# Minibinder substitutions against a bacterial WbqC-like family protein

Target sequence: MSGHPGVLVAEQPHYLPWVDFYEQVARAGTLVVLDDVQWLRRGWQRRTRVALPYGVPTPPPSEPGFQWLSIPLEDPHRDTRIRDLAVDSSQPWARKHLQALVTLYGGRPHFRSQVLPLVEPFYDAAARESGPGSLLRVLLSSMALFHGPLGLEPNLVLSSTLERRGEDKTQRLVEYCLQTGAHTYYSGTGSTVYLKPERFRAVDVRLLWQRFRHPDYAQGREGRFVTGLSIVDVLANVPVETVRTWLQPSPWGPFAGDGPQPLQPADAAVGVEPAGLSKRTK

Starting binder: MTADELLQEVIDLVKKGASPEEVFKAFRKYRKAKRKNNDDDDDDDDNTDWILVLSKLEKIRKKLKR

Modelled complex:
């Protein structure tokens, strides 16, 4: 399934992203992966959310209903661009992450049929990655693992291959729309407060914000439903054919809007806030 | 309590066959105490090693309890 012609999505690369990321992928005629921007320590560029241990009920909303699985990095600095980051290959992080997934999800209905065959070879390859650029390669691979199973065929472009124009984030995204011939920019949740819609209008590009919310699904635990978990949690619990129905293209209707929406609890925990607040989440 | 004392409490709960929730709560207290002693709590949002340690403790608990 190819995205909508003339629709641009731009996102930083993600590690084993949550399902709402794949809704953006499904909509994108062009998916620009922002590899030439500074990384966010508490963002999605090296970590993903996974389930609590088996047998532990989900706590009240005041406590996290998830655990982090984070890729260790070799000597990163605050100003490092994502494309320049290196995984810390001195640590057996890939084997540990695979073992953690098997531990948390091995007993779930669809993990061994839908997830394990994909993540085993992914982590084997990731274990051999080292040096600058290795994180980006791992992230891109982790995103792509699920394109086939989800019926997605994104037209992926790295922002480092585009002409960098514009003084700020909004203008850069407008310039990407112009370079790719997009008539619509489709923004993910949580960052919409910083985009300046008038600049998109000035070049005849419509700005839409994501309003997609995946259905609740059985997560195999007592307590409240936990949003914002990795696609791994979804596919461990839900038949892939069902997940595909969540992502099927539809009219923009309930899944996109002209104005920003309130942050979801999962988005707030990612640090989607005015500049500076992403360093103070928790 | 010290981190060592908290770890002993987790071990004792495992030996008693305490519920997964009880073990996890005690383990979280130990984890927080250990992070405080390591003096790097702002930047350490990784639970990988803790997931694996807790998994080993739960396997031991199941062998001791039927």
């Amino acid at each position: 399934m190819s995205g909508h012609p003339g629709v641009l999505v731009a996102e930083q690369p993600h590690y084993l992203p949550w399902v709402d990321f794949y809704e953006q992928v499904a909509r994108a005629g062009t998916l620009v992966v922002l590899d030439d921007v500074q990384w966010l320590r508490r963002g999605w560029q090296r970590r993903t959310r996974v389930a609590l241990p088996y047998g532990v009920p989900t706590p009240p909303p005041s406590e996290p209903g998830f655990q982090w699985l984070s890729i260790p990095l070799e000597d990163p600095h605050r100003d490092t661009r994502i494309r320049d980051l290196a995984v810390d290959s001195s640590q057996p992080w890939a084997r540990k992450h695979l073992q953690a997934l098997v531990t948390l999800y091995g007993g779930r209905p669809h993990f061994r049929s839908q997830v394990l065959p994909l993540v085993e070879p992914f982590y084997d390859a990731a274990a051999r990655e080292s040096g600058p650029g290795s994180l980006l390669r791992v992230l891109l691979s982790s995103m792509a693992l699920f394109h086939g199973p989800l019926g997605l065929e994104p037209n992926l472009v790295l922002s480092s291959t585009l002409e960098r124009r514009g003084e700020d984030k909004t203008q850069r995204l407008v310039e990407y729309c112009l370079q790719t011939g997009a008539h619509t920019y489709y923004s993910g949740t949580g960052s919409t407060v910083y985009l300046k819609p008038e600049r998109f209008r000035a070049v005849d590009v419509r700005l839409l914000w994501q309003r997609f919310r995946h259905p609740d699904y059985a997560q195999g635990r007592e307590g409240r439903f936990v949003t914002g978990l990795s696609i791994v949690d979804v596919l461990a619990n839900v038949p892939v054919e069902t997940v595909r129905t969540w992502l099927q293209p539809s009219p923009w209707g309930p899944f996109a809007g002209d104005g920003p929406q309130p942050l979801q609890p999962a988005d707030a925990a990612v640090g989607v806030e005015p500049a500076g607040l992403s360093k103070r989440t928790k | 309590m010290t981190a060592d004392e908290l770890l002993q409490e987790v071990i004792d709960l495992v030996k008693k066959g305490a519920s997964p929730e009880e073990v996890f709560k005690a383990f979280r207290k130990y984890r927080k105490a250990k992070r405080k002693n390591n003096d790097d709590d702002d930047d350490d949002d990784d639970n990988t090693d803790w997931i694996l340690v807790l998994s080993k403790l739960e396997k031991i608990r199941k062998k001791l309890k039927r």

All structures and effects on binding below came from a model's predictions, not from measurement.

## The binder's loop and third helix

D45->E, in the binder's loop, left predicted binding about the same. Aspartate had formed a salt bridge with target R47, touched target W68 and hydrogen-bonded to the backbone of target S70. Glutamate kept only the W68 contact, suggesting that the polar links contributed little. The starting design remained the parent.

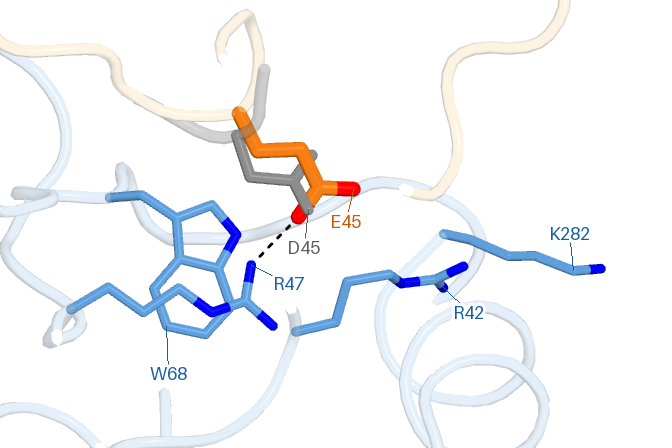
D45->E near target R42, R47 and W68, with the old side chain gray, the new one orange and target residues blue. Each close-up shows one of several predicted models, with close polar atoms joined by dashes; the discussion ignores those that don't recur across predictions.

N47->D + L52->F, both in helix 3, ranked lower. D47 kept asparagine's contact with target Q67 and its hydrogen bonds to the target W68 backbone, but no longer rested against W68. Leucine had lain across target K96, Q99 and A100, whereas phenylalanine reached only Q99. The pair was dropped.

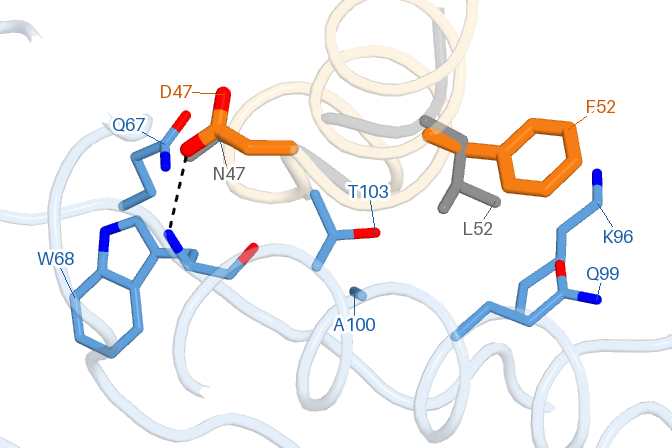
N47->D + L52->F with target Q67, W68, K96, Q99 and A100.

N47->D alone came out ahead in the prediction and became the parent. Its contacts changed as before, and binder D44 gained a salt bridge with target R46. Extra negative charge may suit this arginine-rich region. The comparison also pointed to L52->F as the liability in the previous variant.

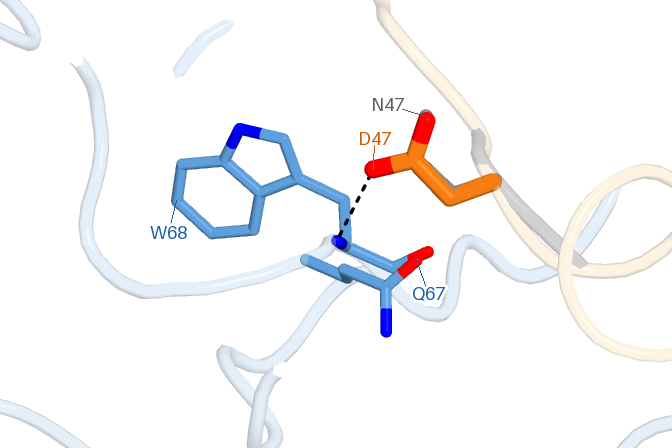
N47->D beside target Q67 and W68.

With D45->I + L54->F, predicted binding was stronger, and both were carried forward. In the loop, isoleucine retained the target W68 contact and S70 backbone bond of an aspartate that had already lost its salt bridge. In helix 3, phenylalanine met target P53, as leucine had, while binder D43 picked up a contact with target R41. Better nonpolar coverage of tryptophan and proline could explain the gain, but neither substitution was tested alone.

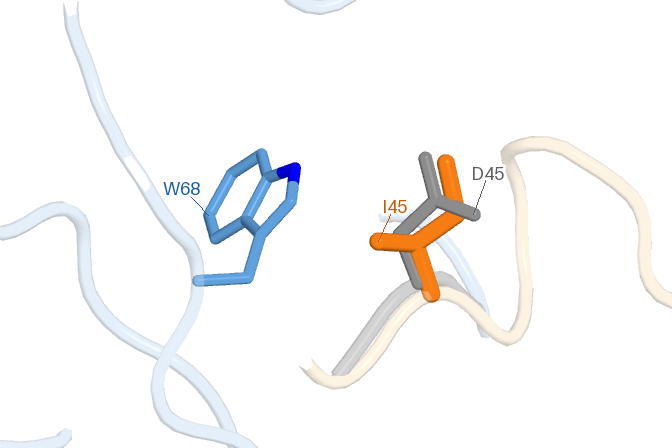
D45->I next to target W68.

D47->V + L52->M + F54->M ranked far lower and was discarded. Valine still touched target Q67 but lost both hydrogen bonds to the target W68 backbone. M52 traded target K96 and A100 for T103, and M54 added target V56 to its P53 contact. The binder shifted, with helix 2 losing target P53 and G55 and reaching P59. Losing the W68 bonds may have let it slide, although the three effects could not be separated.

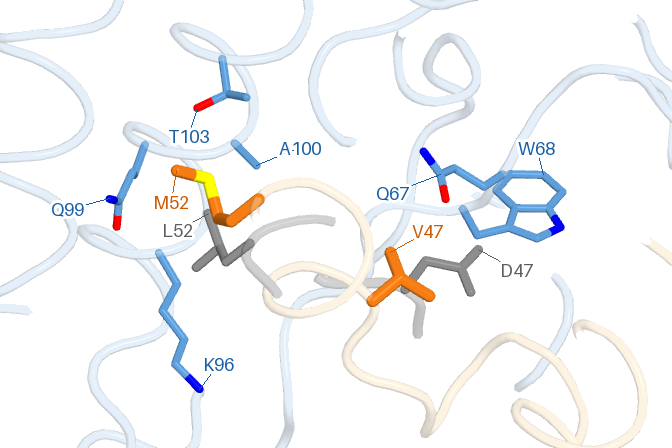
D47->V + L52->M with target Q67, W68, K96, Q99, A100 and T103.

## Helices 2 and 3 and the loop between them

R28->Q + D46->L + L52->D was much less likely to bind, by the model, which could not place it reliably. In the parent, R28 in helix 2 formed a salt bridge with target E63, D46 in the loop hydrogen-bonded to the target S70 backbone, and L52 covered target K96, Q99 and A100. The variant removed two polar partners and put a charge at a nonpolar contact, any of which could have hurt.

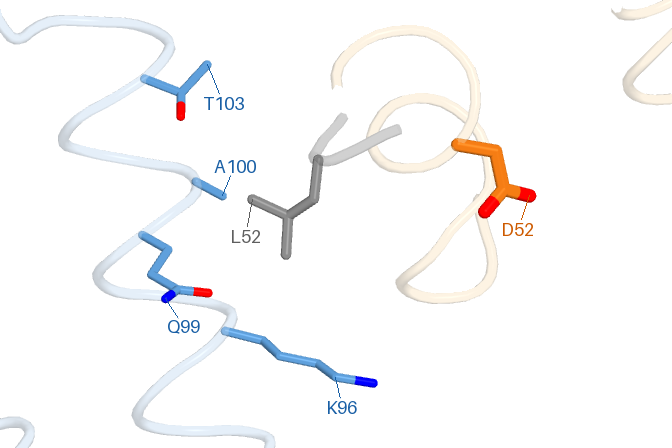
L52->D overlaid on the parent's pose, with target K96, Q99, A100 and T103.

R28->T + D46->W + L52->Y also fell far behind in the prediction, with its position on the target uncertain. Threonine could not replace the salt bridge to target E63, and bulky rings may have fitted poorly beside target S70 and A100. Neither triple variant was kept.

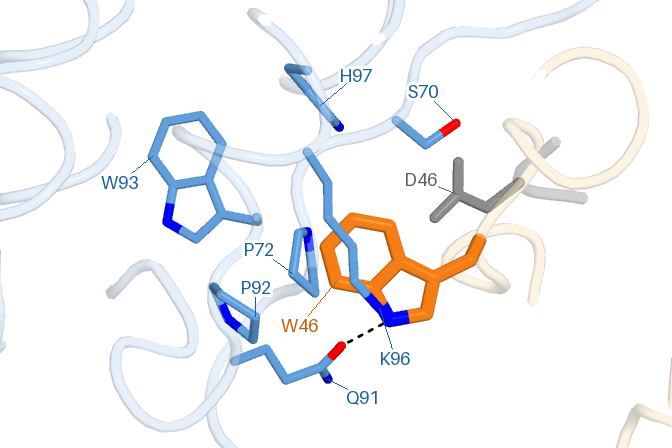
D46->W among target S70, P72, W93, K96 and H97.

For F24->V + I45->V + I51->Y, predicted binding was much weaker, and the parent stayed. No dependable pose emerged. F24 in helix 2 had covered target L52, P53 and V56, I45 had lain against target W68, and I51 in helix 3 had nestled among target Q67, A100 and L104. The valines offered less nonpolar surface, while tyrosine may have been too large.

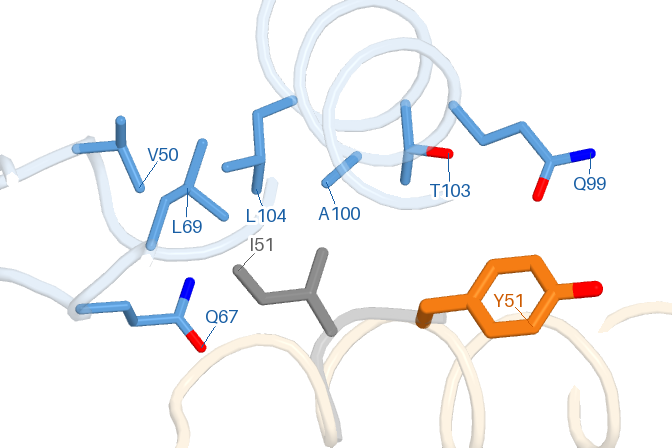
I51->Y superimposed on the parent's pose, with target Q67, A100 and L104.

D44->G + L52->F ranked about level with the parent and was not adopted. Glycine gave up the loop's salt bridges from this position to target R41 and R46, only grazing target R42, R47 and W68. Binder I45 moved from target W68 to R42, D43 lost contacts with target R41 and R42, and F54 gained target V56. This time F52 kept all of leucine's partners, so its fit seemed to depend on its surroundings.

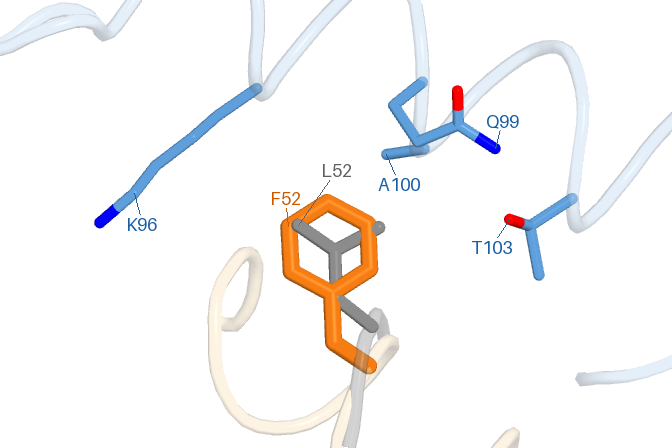
L52->F facing target K96, Q99, A100 and T103.

The model judged D46->T + I51->G far less likely to bind and gave it no trustworthy placement, so it was set aside. Threonine replaced the aspartate bonded to target S70, and glycine removed the whole side chain between target Q67, A100 and L104. An unfilled nonpolar pocket and a less stable helix were plausible costs.

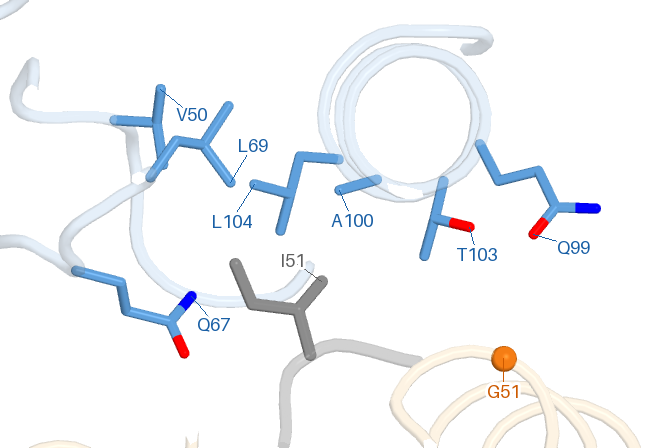
I51->G laid onto the parent's pose, with target Q67, A100 and L104.

## The target's arginine cluster and neighboring surfaces

E21->A + D43->P + L52->M was expected to be a stronger binder and became the parent. A21 in helix 2 kept the contact with target P57. P43 lost aspartate's salt bridge to target R42 but still touched target R41 and R42 and kept the backbone bond to R46. M52 exchanged target K96 for T103, retaining Q99 and A100.

Elsewhere, binder R31 gained a hydrogen bond to target Q67, D39 a salt bridge to target R42, and D40 a contact with target P64. Binder D44 stopped resting on target R41, and T48 left target L69. Proline may have steadied the loop, though its share of the gain was not isolated.

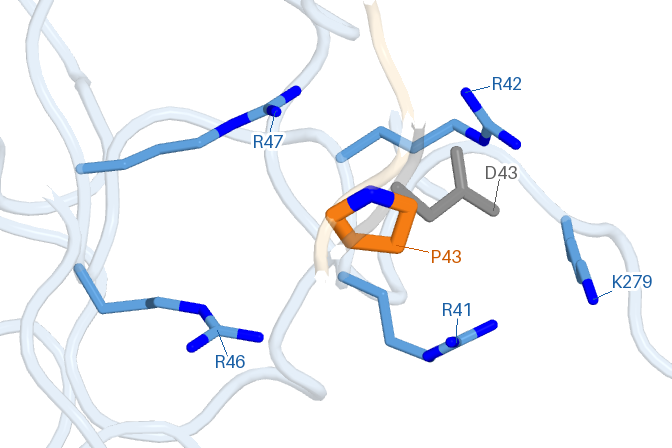
D43->P with target R41, R42, R46 and R47.

D47->F ranked far lower and was rejected. The model could no longer dock the binder with confidence. Aspartate had touched target Q67 and bonded to the target W68 backbone. Like valine, phenylalanine has no side-chain hydrogen-bonding group, suggesting that this strand edge called for a small polar residue.

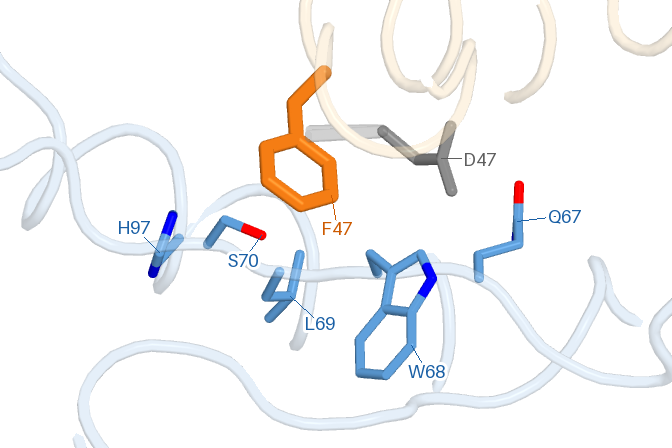
D47->F overlaid on the parent's pose, with target Q67, W68 and S70.

After R31->F + D42->S + I51->Y, predicted binding was much weaker, the pose was unreliable, and the parent was retained. R31 had hydrogen-bonded to target Q67, which phenylalanine's ring could not do, while loop residue D42 had only brushed target R42 and R47. I51 had fitted among target Q67, A100, T103 and L104. Crowding by tyrosine was again possible but unproven.

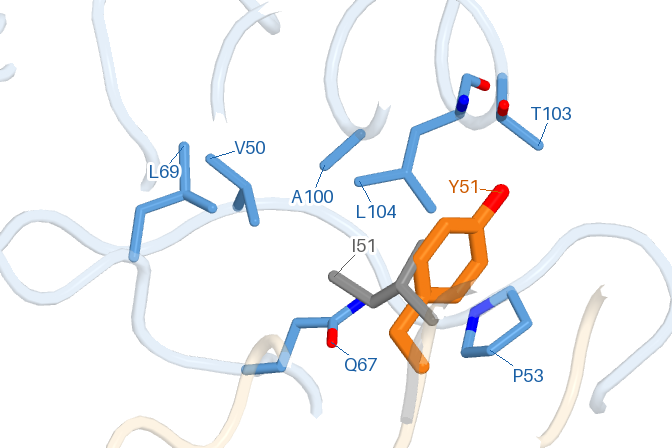
I51->Y among target Q67, A100, T103 and L104.

P43->Q came out behind in the prediction. Glutamine kept the target R41 contact and R46 backbone bond but lost R42. Binder D39 also lost its salt bridge to target R42, and D40 its links to target P64 and W68. These neighboring losses supported the idea that proline organized the loop, and P43 stayed.

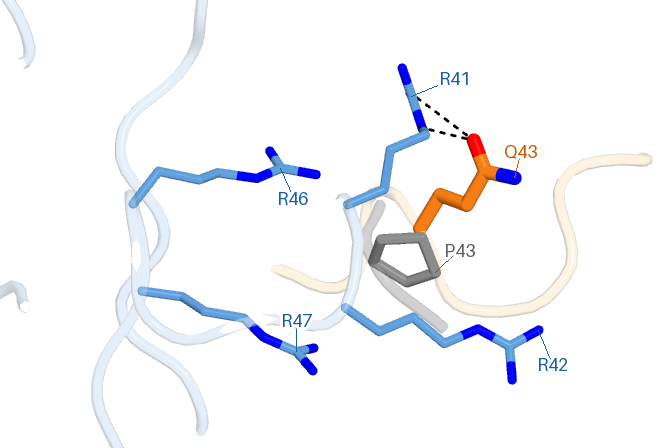
P43->Q beside target R41, R42, R46 and R47.

## The interface as a whole

The best design carried E21->A + D43->P + D45->I + N47->D + L52->M + L54->F. It ranked far higher than the start, with a confidently predicted interface.

Final binder: MTADELLQEVIDLVKKGASPAEVFKAFRKYRKAKRKNNDDDDPDIDDTDWIMVFSKLEKIRKKLKR

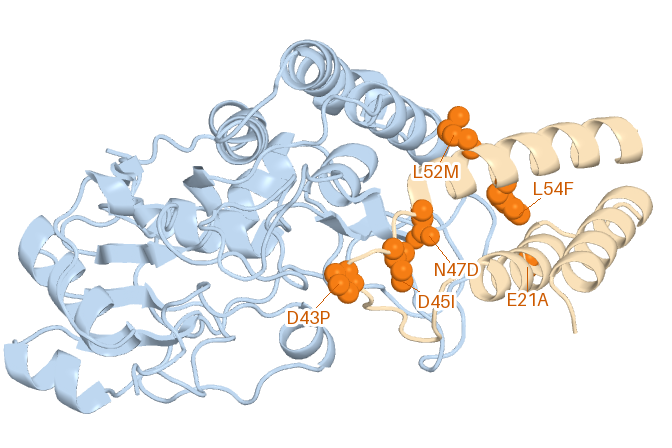
The final complex, with the target pale blue, the binder pale orange and side chains that differ from the start as orange spheres.

The predictions favored an acidic binder loop, with D39, D41 and D44 pairing with target R42, R47 and R46, and proline rather than glutamine at 43. Along the target's Q67–S70 strand, they favored I45 against W68 and hydrogen bonding from D46 and D47. Aspartate at 47 outranked asparagine, while variants with nonpolar residues there fared much worse.

Against the target's K96–L104 helix, the favored binder offered polar T48 and D49 to H97 and K96, with medium-sized nonpolar side chains at 51 and 52. Binder F24 and F54 covered the target patch around P53 and V56, and R28 and R31 reached target E63 and Q67.

The predictions argued against glycine or tyrosine at binder position 51, aspartate or tyrosine at 52, and replacing F24, R28, R31 or D46, although all of these were tested only alongside other substitutions.